# Mutations in a helical minibinder directed at a DUF4926 domain-containing protein

The target was a DUF4926 domain-containing protein from Cyanobacteriota. Its site was a surface of β-strands and adjoining loops, met by the two helices of a 72-residue minibinder.

Target sequence: MSRVSDRPQTAVPSACHIQLAEVMELNDPNQAWQVRSGTVVLCRIVDGVQQCFFTAHAGEVIFGVPTQDSELVAIAIEPATITAIS

Starting binder sequence: PSEEEELIDEIIRRRFEEEKPEMRRRIQEALRRWEEEGEAGEEEFQEVIRELQRRVAAIFEKAKEEARAELA

The two are predicted to dock like this:
């Protein structure tokens, strides 16, 4: 769980490296990310049961969606780097 | 998982598959415009994202309504 700046100080990027099987929550409606490398799967978690519905590859954008009775997460199925979009 | 939750999941998968090509196209087009237009493109991109967030939330809610109606 570390964050790395990959640009000169003239910009403020946010990037996360997600290891295999690592889970990232997508419940924050103010967050969007672009997958830079690797692959993540978007899943709803209901009572501890994972129900996956979308696979995001490099180049694709994922975003937070507030949910009422479940958690929305991204799970890396291969090591992934994602970049925050502010 | 309950019968209702399994049906909700199935409906979500179907609706998302139906809408995914258009949502992907809108996101990629907006991102490309952002790269070309700077701040004006950023505002447009953020509006596209907000609209798609509402759309996905609506898919989740509609799936719950449909599952409950089917099982009633």
């Amino acid at each position: 769980m570390s964050r790395v700046s990959d640009r000169p100080q003239t910009a403020v990027p946010s990037a996360c490296h997600i290891q295999l099987a690592e889970v990232m929550e997508l419940n924050d409606p103010n967050q969007a990310w672009q997958v830079r490398s690797g692959t993540v799967v978007l899943c709803r978690i209901v009572d501890g049961v994972q129900q996956c519905f979308f696979t995001a590859h490099a180049g694709e954008v994922i975003f937070g969606v507030p949910t009422q009775d479940s958690e929305l997460v991204a799970i890396a199925i291969e090591p992934a780097t994602i970049t925050a979009i502010s | 998982p309950s019968e209702e939750e399994e049906l909700i999941d199935e409906i979500i998968r179907r609706r998302f598959e139906e809408e995914k090509p258009e949502m992907r196209r809108r996101i990629q087009e907006a991102l490309r415009r952002w790269e070309e237009e700077g701040e004006a493109g950023e505002e447009e991109f953020q509006e596209v994202i907000r609209e798609l967030q509402r759309r996905v939330a609506a898919i989740f809610e509609k799936a719950k309504e449909e599952a409950r109606a089917e099982l009633a």

Helix 1 ran past target Gln51, Phe53, Phe54, Glu60 and Val61, while helix 2 covered target Phe63 and the loops carrying Pro29 and Gly64. All structures and effects on binding were computed rather than measured. Each design was made by mutating the best binder so far, termed the parent.

## The central strands and flanking loops

Benchmarked against the starting parent, the Phe60→Gln design ranked far lower for predicted binding. The phenylalanine, on helix 2, had rested against target Arg44, Phe53 and Thr67, and with glutamine the binder could not be placed reliably. A flexible polar amide probably could not replace the broad nonpolar face of the ring.

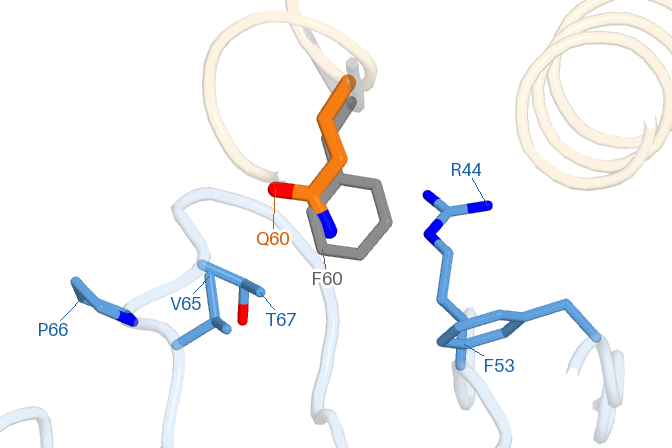
Phe60→Gln laid onto the parent's pose, with the old side chain in gray, the new one in orange, and target residues including Arg44, Phe53 and Thr67 in blue. The close-ups each come from a single predicted structure, whose polar contacts are dashed; the description keeps to bonds found in a majority of the models.

With Gln28→Lys in helix 1, predicted binding stayed about level. Glutamine had formed a hydrogen bond to the backbone of target Gly59, whereas lysine found no lasting partner, and binder Phe16 also lost contact with target Phe54. Neither interaction appeared essential here, and the parent was retained.

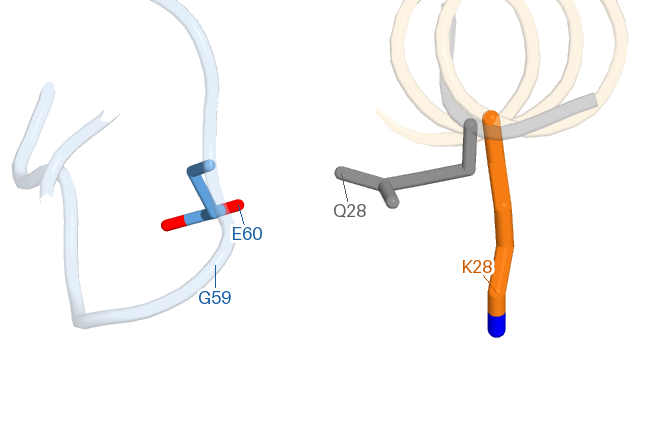
Gln28→Lys beside target Gly59 and Glu60.

The computed effect of Gln53→Ile in helix 2 was strongly unfavorable for binding. Glutamine had hydrogen-bonded to the backbones of target Pro29 and Gly64 while lying against target Phe63. The mutant gave no dependable model of the complex. Isoleucine has no polar side-chain atoms, so it presumably could not bridge the two loops.

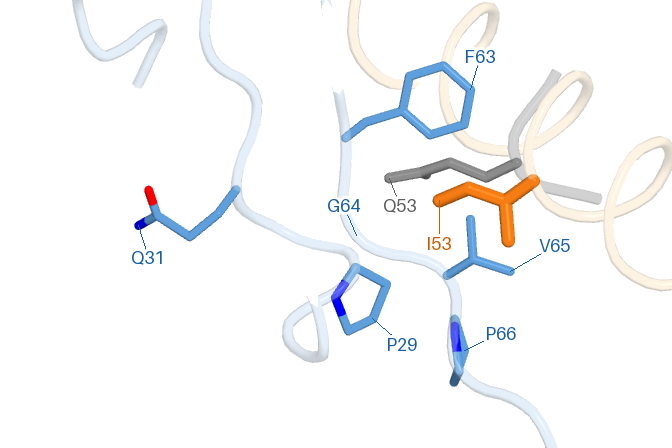
Gln53→Ile among target residues including Pro29, Phe63 and Gly64.

Swapping in Ile27→Tyr on helix 1 was predicted to leave a much weaker binder. Isoleucine had made a nonpolar contact with target Val61, and no convincing bound arrangement emerged with tyrosine. The larger ring and its hydroxyl may have fitted poorly in a space suited to a compact aliphatic group.

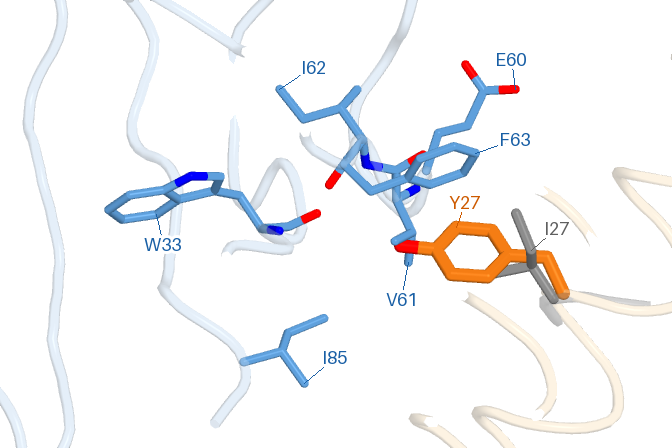
Ile27→Tyr laid onto the parent's pose, with target residues including Trp33, Val61, Phe63 and Ile85.

For Glu42→Gln, early in helix 2, modelled affinity was down. Glutamate had only grazed Ser86 at the target's C-terminus, yet the mutant's position on the target was uncertain. So marginal a contact did not explain the loss, and the starting design remained the parent.

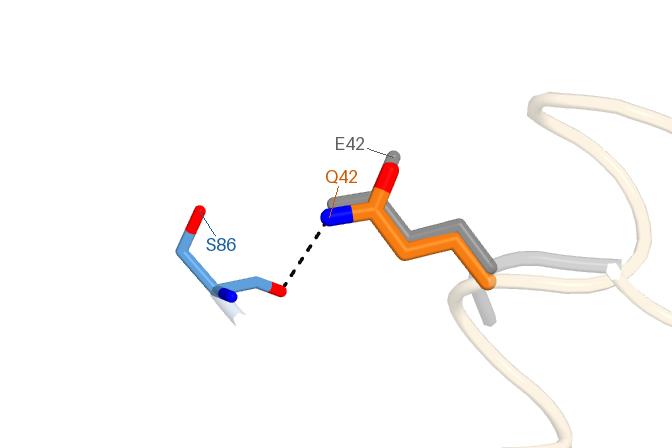
Glu42→Gln near target Ser86.

## The surface around target Arg44, Gln51 and Phe54

There was reason to expect that Asp9→Met in helix 1 made binding neither stronger nor weaker. Aspartate had touched only target Gln51, while the longer methionine also reached target Arg44 and Phe53. Target Arg44 gained a salt bridge with binder Glu5 but lost its contact with binder Phe60. These changes may have offset one another, and the mutation was not kept.

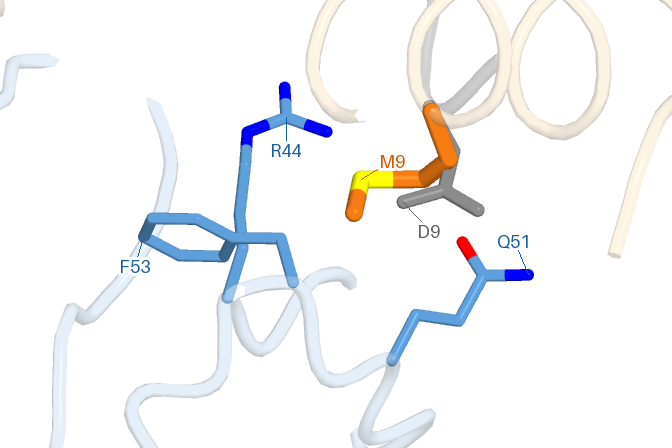
Asp9→Met with target Arg44, Gln51 and Phe53.

Compared with the parent, the Lys20→Glu design ranked higher for predicted binding. Both side chains lay against target Phe54 from the middle of helix 1. Elsewhere, binder Leu31 gained a contact with target Val61, and binder Arg13 lost its hydrogen bond to the backbone of target Cys52. The contacts offered no clear explanation, although glutamate might have steadied the helix by pairing with binder Arg24, one turn away. This design became the parent.

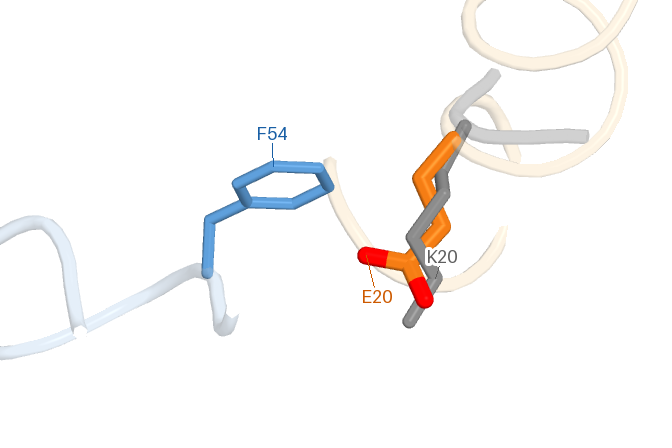
Lys20→Glu against target Phe54.

With Asp9→Lys, predicted binding went down. Lysine preserved the contact with target Gln51, and binder Glu5 gained a backbone hydrogen bond to that residue, but binder Leu31 parted from target Val61. Because uncharged methionine had been tolerated here, losing the acid was an unlikely cause. A positive charge within reach of target Arg44 was a more plausible one. Aspartate was retained.

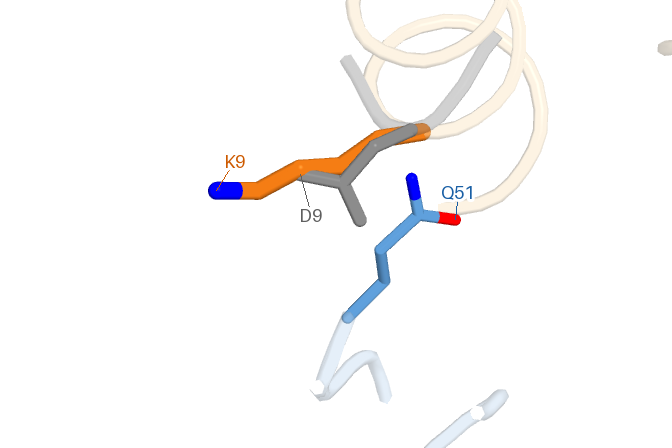
Asp9→Lys beside target Gln51.

The computed effect of Lys64→Asp, late in helix 2, was favorable for binding. The charge reversal exchanged a salt bridge with target Asp69 for one with target Arg44. Binder Glu5 also met target Val49, while contacts were lost between binder Ile12 and target Arg44 and between binder Leu31 and target Val61. A carboxylate pairs well with a guanidinium group, and may have held the arginine in place beside binder Phe60. The mutation was carried forward.

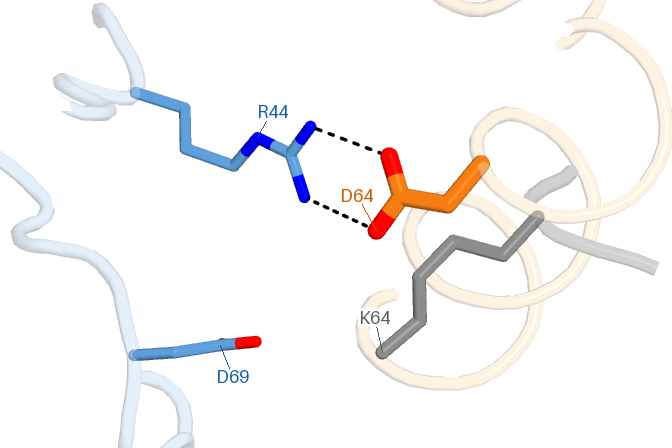
Lys64→Asp with target Arg44 and Asp69.

## Helix 2 along target Phe63 and the nearby loops

Introducing Val56→Met was predicted to leave an about equally good binder. Methionine kept valine's contacts with target Phe63 and Val65 and extended to target Phe53. In addition, binder Ile27 reached target Phe63, and binder Gln53 reached target Pro66. The position had room for a longer nonpolar side chain, but its greater flexibility may have cancelled the benefit of extra packing. Valine was kept.

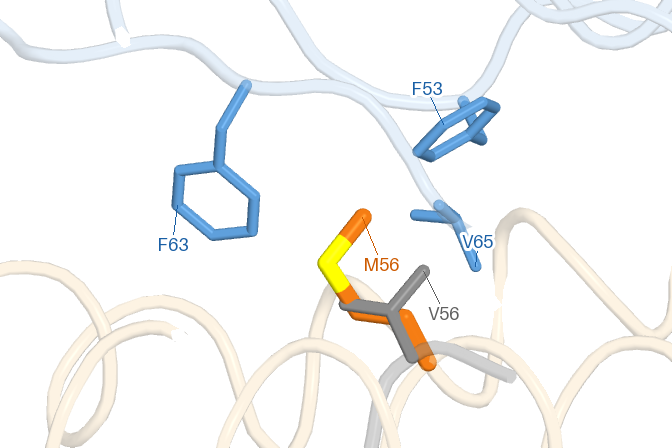
Val56→Met with target Phe53, Phe63 and Val65.

For Ile49→Lys, modelled affinity was up. Lysine still lay against target Phe63 and added a hydrogen bond to the backbone of target Pro29. Its methylene chain could plausibly stand in for isoleucine on the ring while carrying an amine out to the loop. Binder Leu31 and Phe45 gained contacts with target Ile85 and Ala32, respectively, although binder Val56 drew away from target Phe63. This design became the parent.

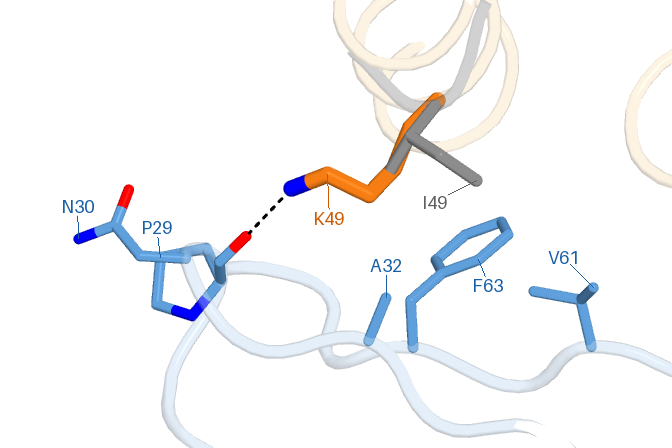
Ile49→Lys with target residues including Pro29, Asn30 and Phe63.

Glu42→Arg was expected to make binding neither stronger nor weaker. In this parent the glutamate had no persistent contact with the target, and arginine merely brushed target Ser86. The tolerated reversal argued against a need for negative charge here and left the earlier glutamine result unexplained. The mutation was not adopted.

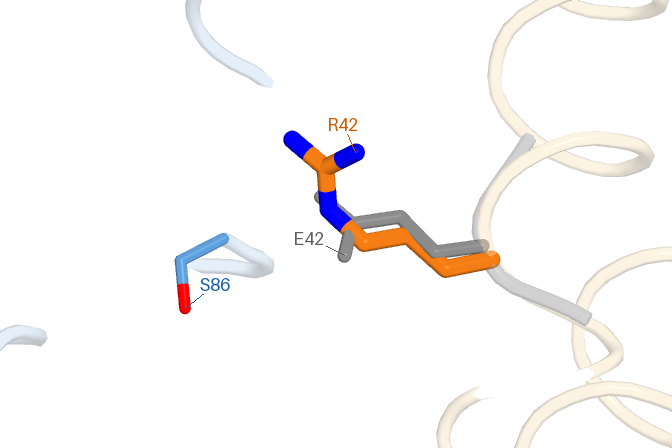
Glu42→Arg near target Ser86.

A design combining Phe45→Trp, Gln53→Val and Asp64→Thr, all in helix 2, ranked far below the parent for predicted binding. Tryptophan kept the contact with target Ile85 but not that with Ala32. Valine still touched target Phe63 but gave up Pro66 and the hydrogen bonds to the Pro29 and Gly64 backbones, and threonine lost the salt bridge to target Arg44.

Helix 1 gained packing against target Arg44 and Phe53, met Phe54 through a different residue, and lost contacts at Val49 and Gly59. No single mutation could be blamed, although the missing loop hydrogen bonds were consistent with the result for Gln53→Ile. None of the three was kept.

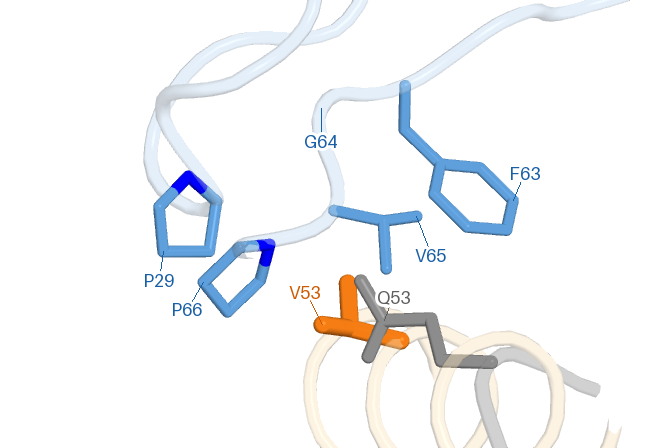
Gln53→Val with target residues including Pro29, Phe63 and Gly64.

## The start of helix 1 and target Gln51

With Glu5→Leu, Ile8→Thr and Phe16→Tyr made together, predicted binding went up. Glutamate had touched target Val49 while sitting near the like charge of target Asp47. Leucine removed that pairing, lay against target Val46 and Val49, and made a backbone hydrogen bond to target Gln51. Threonine also hydrogen-bonded to Gln51, where isoleucine had only skimmed that residue and target Arg44. Tyrosine kept the contact with target Phe53 and added Phe54.

Elsewhere, binder Arg13 met target Phe53, binder Arg24 left target Phe54, and binder Glu20 came close to the similarly charged target Glu60. Relief of repulsion at the helix tip and broader nonpolar packing may both have helped, but the contributions were not separated. All three mutations passed into the new parent.

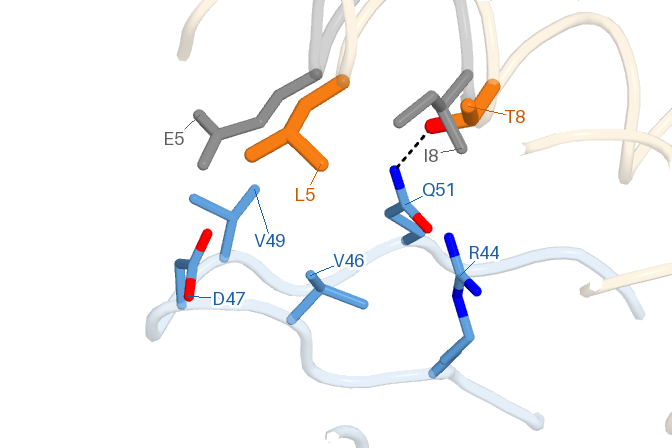
Glu5→Leu and Ile8→Thr with target Arg44, Val46, Asp47, Val49 and Gln51.

The computed effect of Glu4→Leu was neutral for binding. Neither side chain engaged the target consistently, so the added nonpolar surface presumably had nothing to cover, despite lying next to binder Leu5. Glutamate was retained.

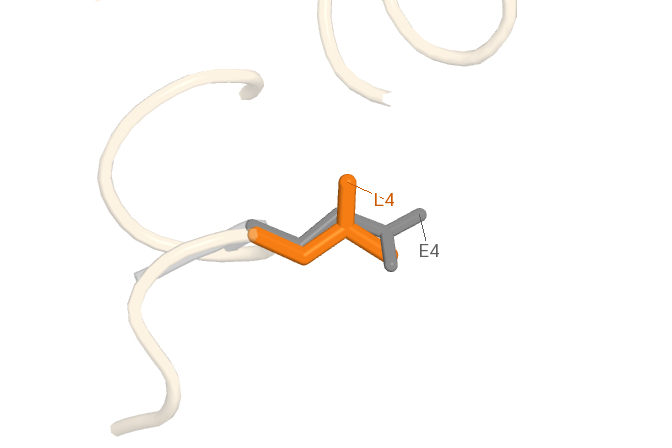
Glu4→Leu, with no target residue near enough to be drawn.

Swapping in Asp9→Gly was predicted to leave the binder about as good as its parent. Contact between this position and target Gln51 became marginal, and binder Thr8 lost its hydrogen bond to the same residue. This suggested that neither the aspartate side chain nor that bond contributed much. The parent was unchanged.

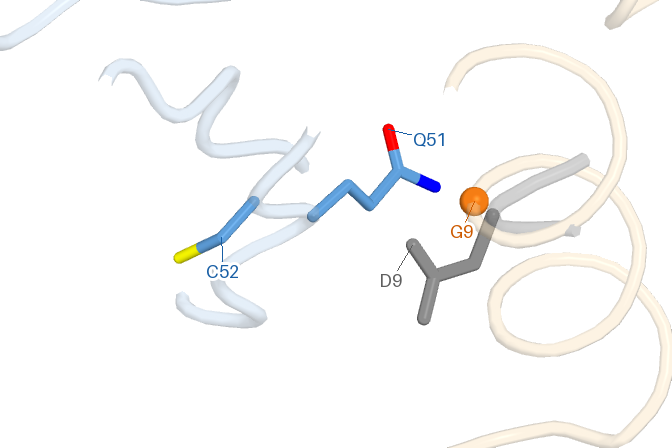
Asp9→Gly beside target Gln51 and Cys52.

For Thr8→Ser, modelled affinity was essentially flat. Serine, which also carries a hydroxyl, preserved the hydrogen bond to target Gln51. The methyl group of threonine therefore seemed to add little at the interface, and the mutation was not taken forward.

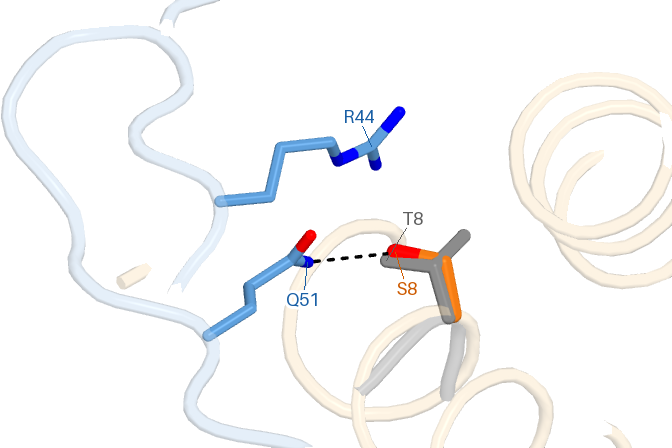
Thr8→Ser with target Arg44 and Gln51.

## The target's Pro29 and Gly64 loops

There was reason to expect that Gln53→Thr in helix 2 made binding much weaker. Threonine kept a hydrogen bond to the backbone of target Gly64 and touched target Val65, but it lost the bond to target Pro29 and the packing against Pro29 and Phe63. Polarity alone appeared insufficient. Like isoleucine and valine, threonine is β-branched and shorter than glutamine, and it probably could not span the two loops. Glutamine was retained.

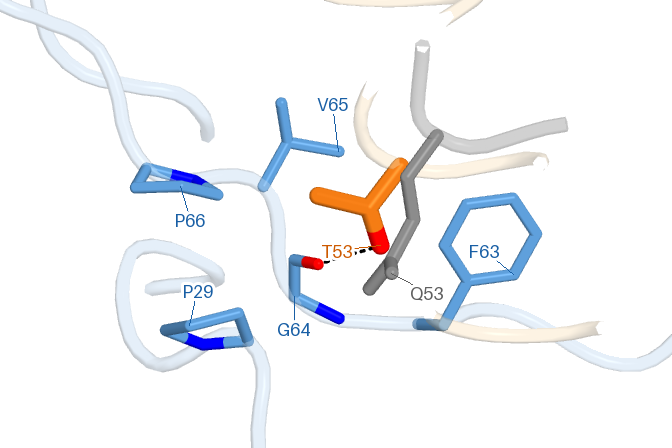
Gln53→Thr with target residues including Pro29, Phe63, Gly64 and Val65.

## The interface as a whole

The best design carried Glu5→Leu, Ile8→Thr, Phe16→Tyr, Lys20→Glu, Ile49→Lys and Lys64→Asp. It ranked far above the starting design for predicted binding, and its interface was modelled with confidence.

Final binder sequence: PSEELELTDEIIRRRYEEEEPEMRRRIQEALRRWEEEGEAGEEEFQEVKRELQRRVAAIFEKADEEARAELA

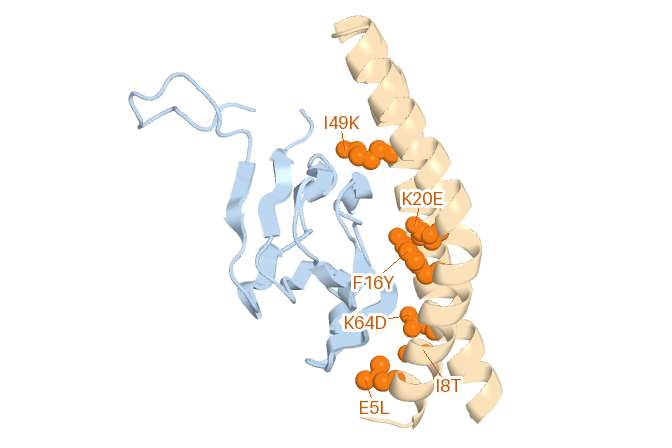
The final complex, with the target in pale blue, the binder in pale orange, and the side chains that differ from the start as orange spheres.

The predictions favored a binder that covered the target's nonpolar strand surface and made well-placed polar contacts beside it. The clearest preferences were for an aromatic ring at binder position 60 against target Arg44, Phe53 and Thr67, a compact aliphatic residue at 27 against target Val61, and glutamine at 53 to link the backbones of target Pro29 and Gly64. Predicted binding also benefited from lysine at binder position 49, lying across target Phe63 to reach Pro29, and from an acid at 64 facing target Arg44. Glutamate at binder position 20 was favored for less evident reasons, and leucine at 5, threonine at 8 and tyrosine at 16 were favored as a group.

On the binder, the predictions disfavored β-branched residues at 53, a polar amide at 60, a bulky tyrosine at 27, a positive charge at 9 and, without clear cause, glutamine at 42. Extra contact did not by itself improve predicted binding, since methionine at 9 or 56 touched more of the target and ranked about the same as its parent.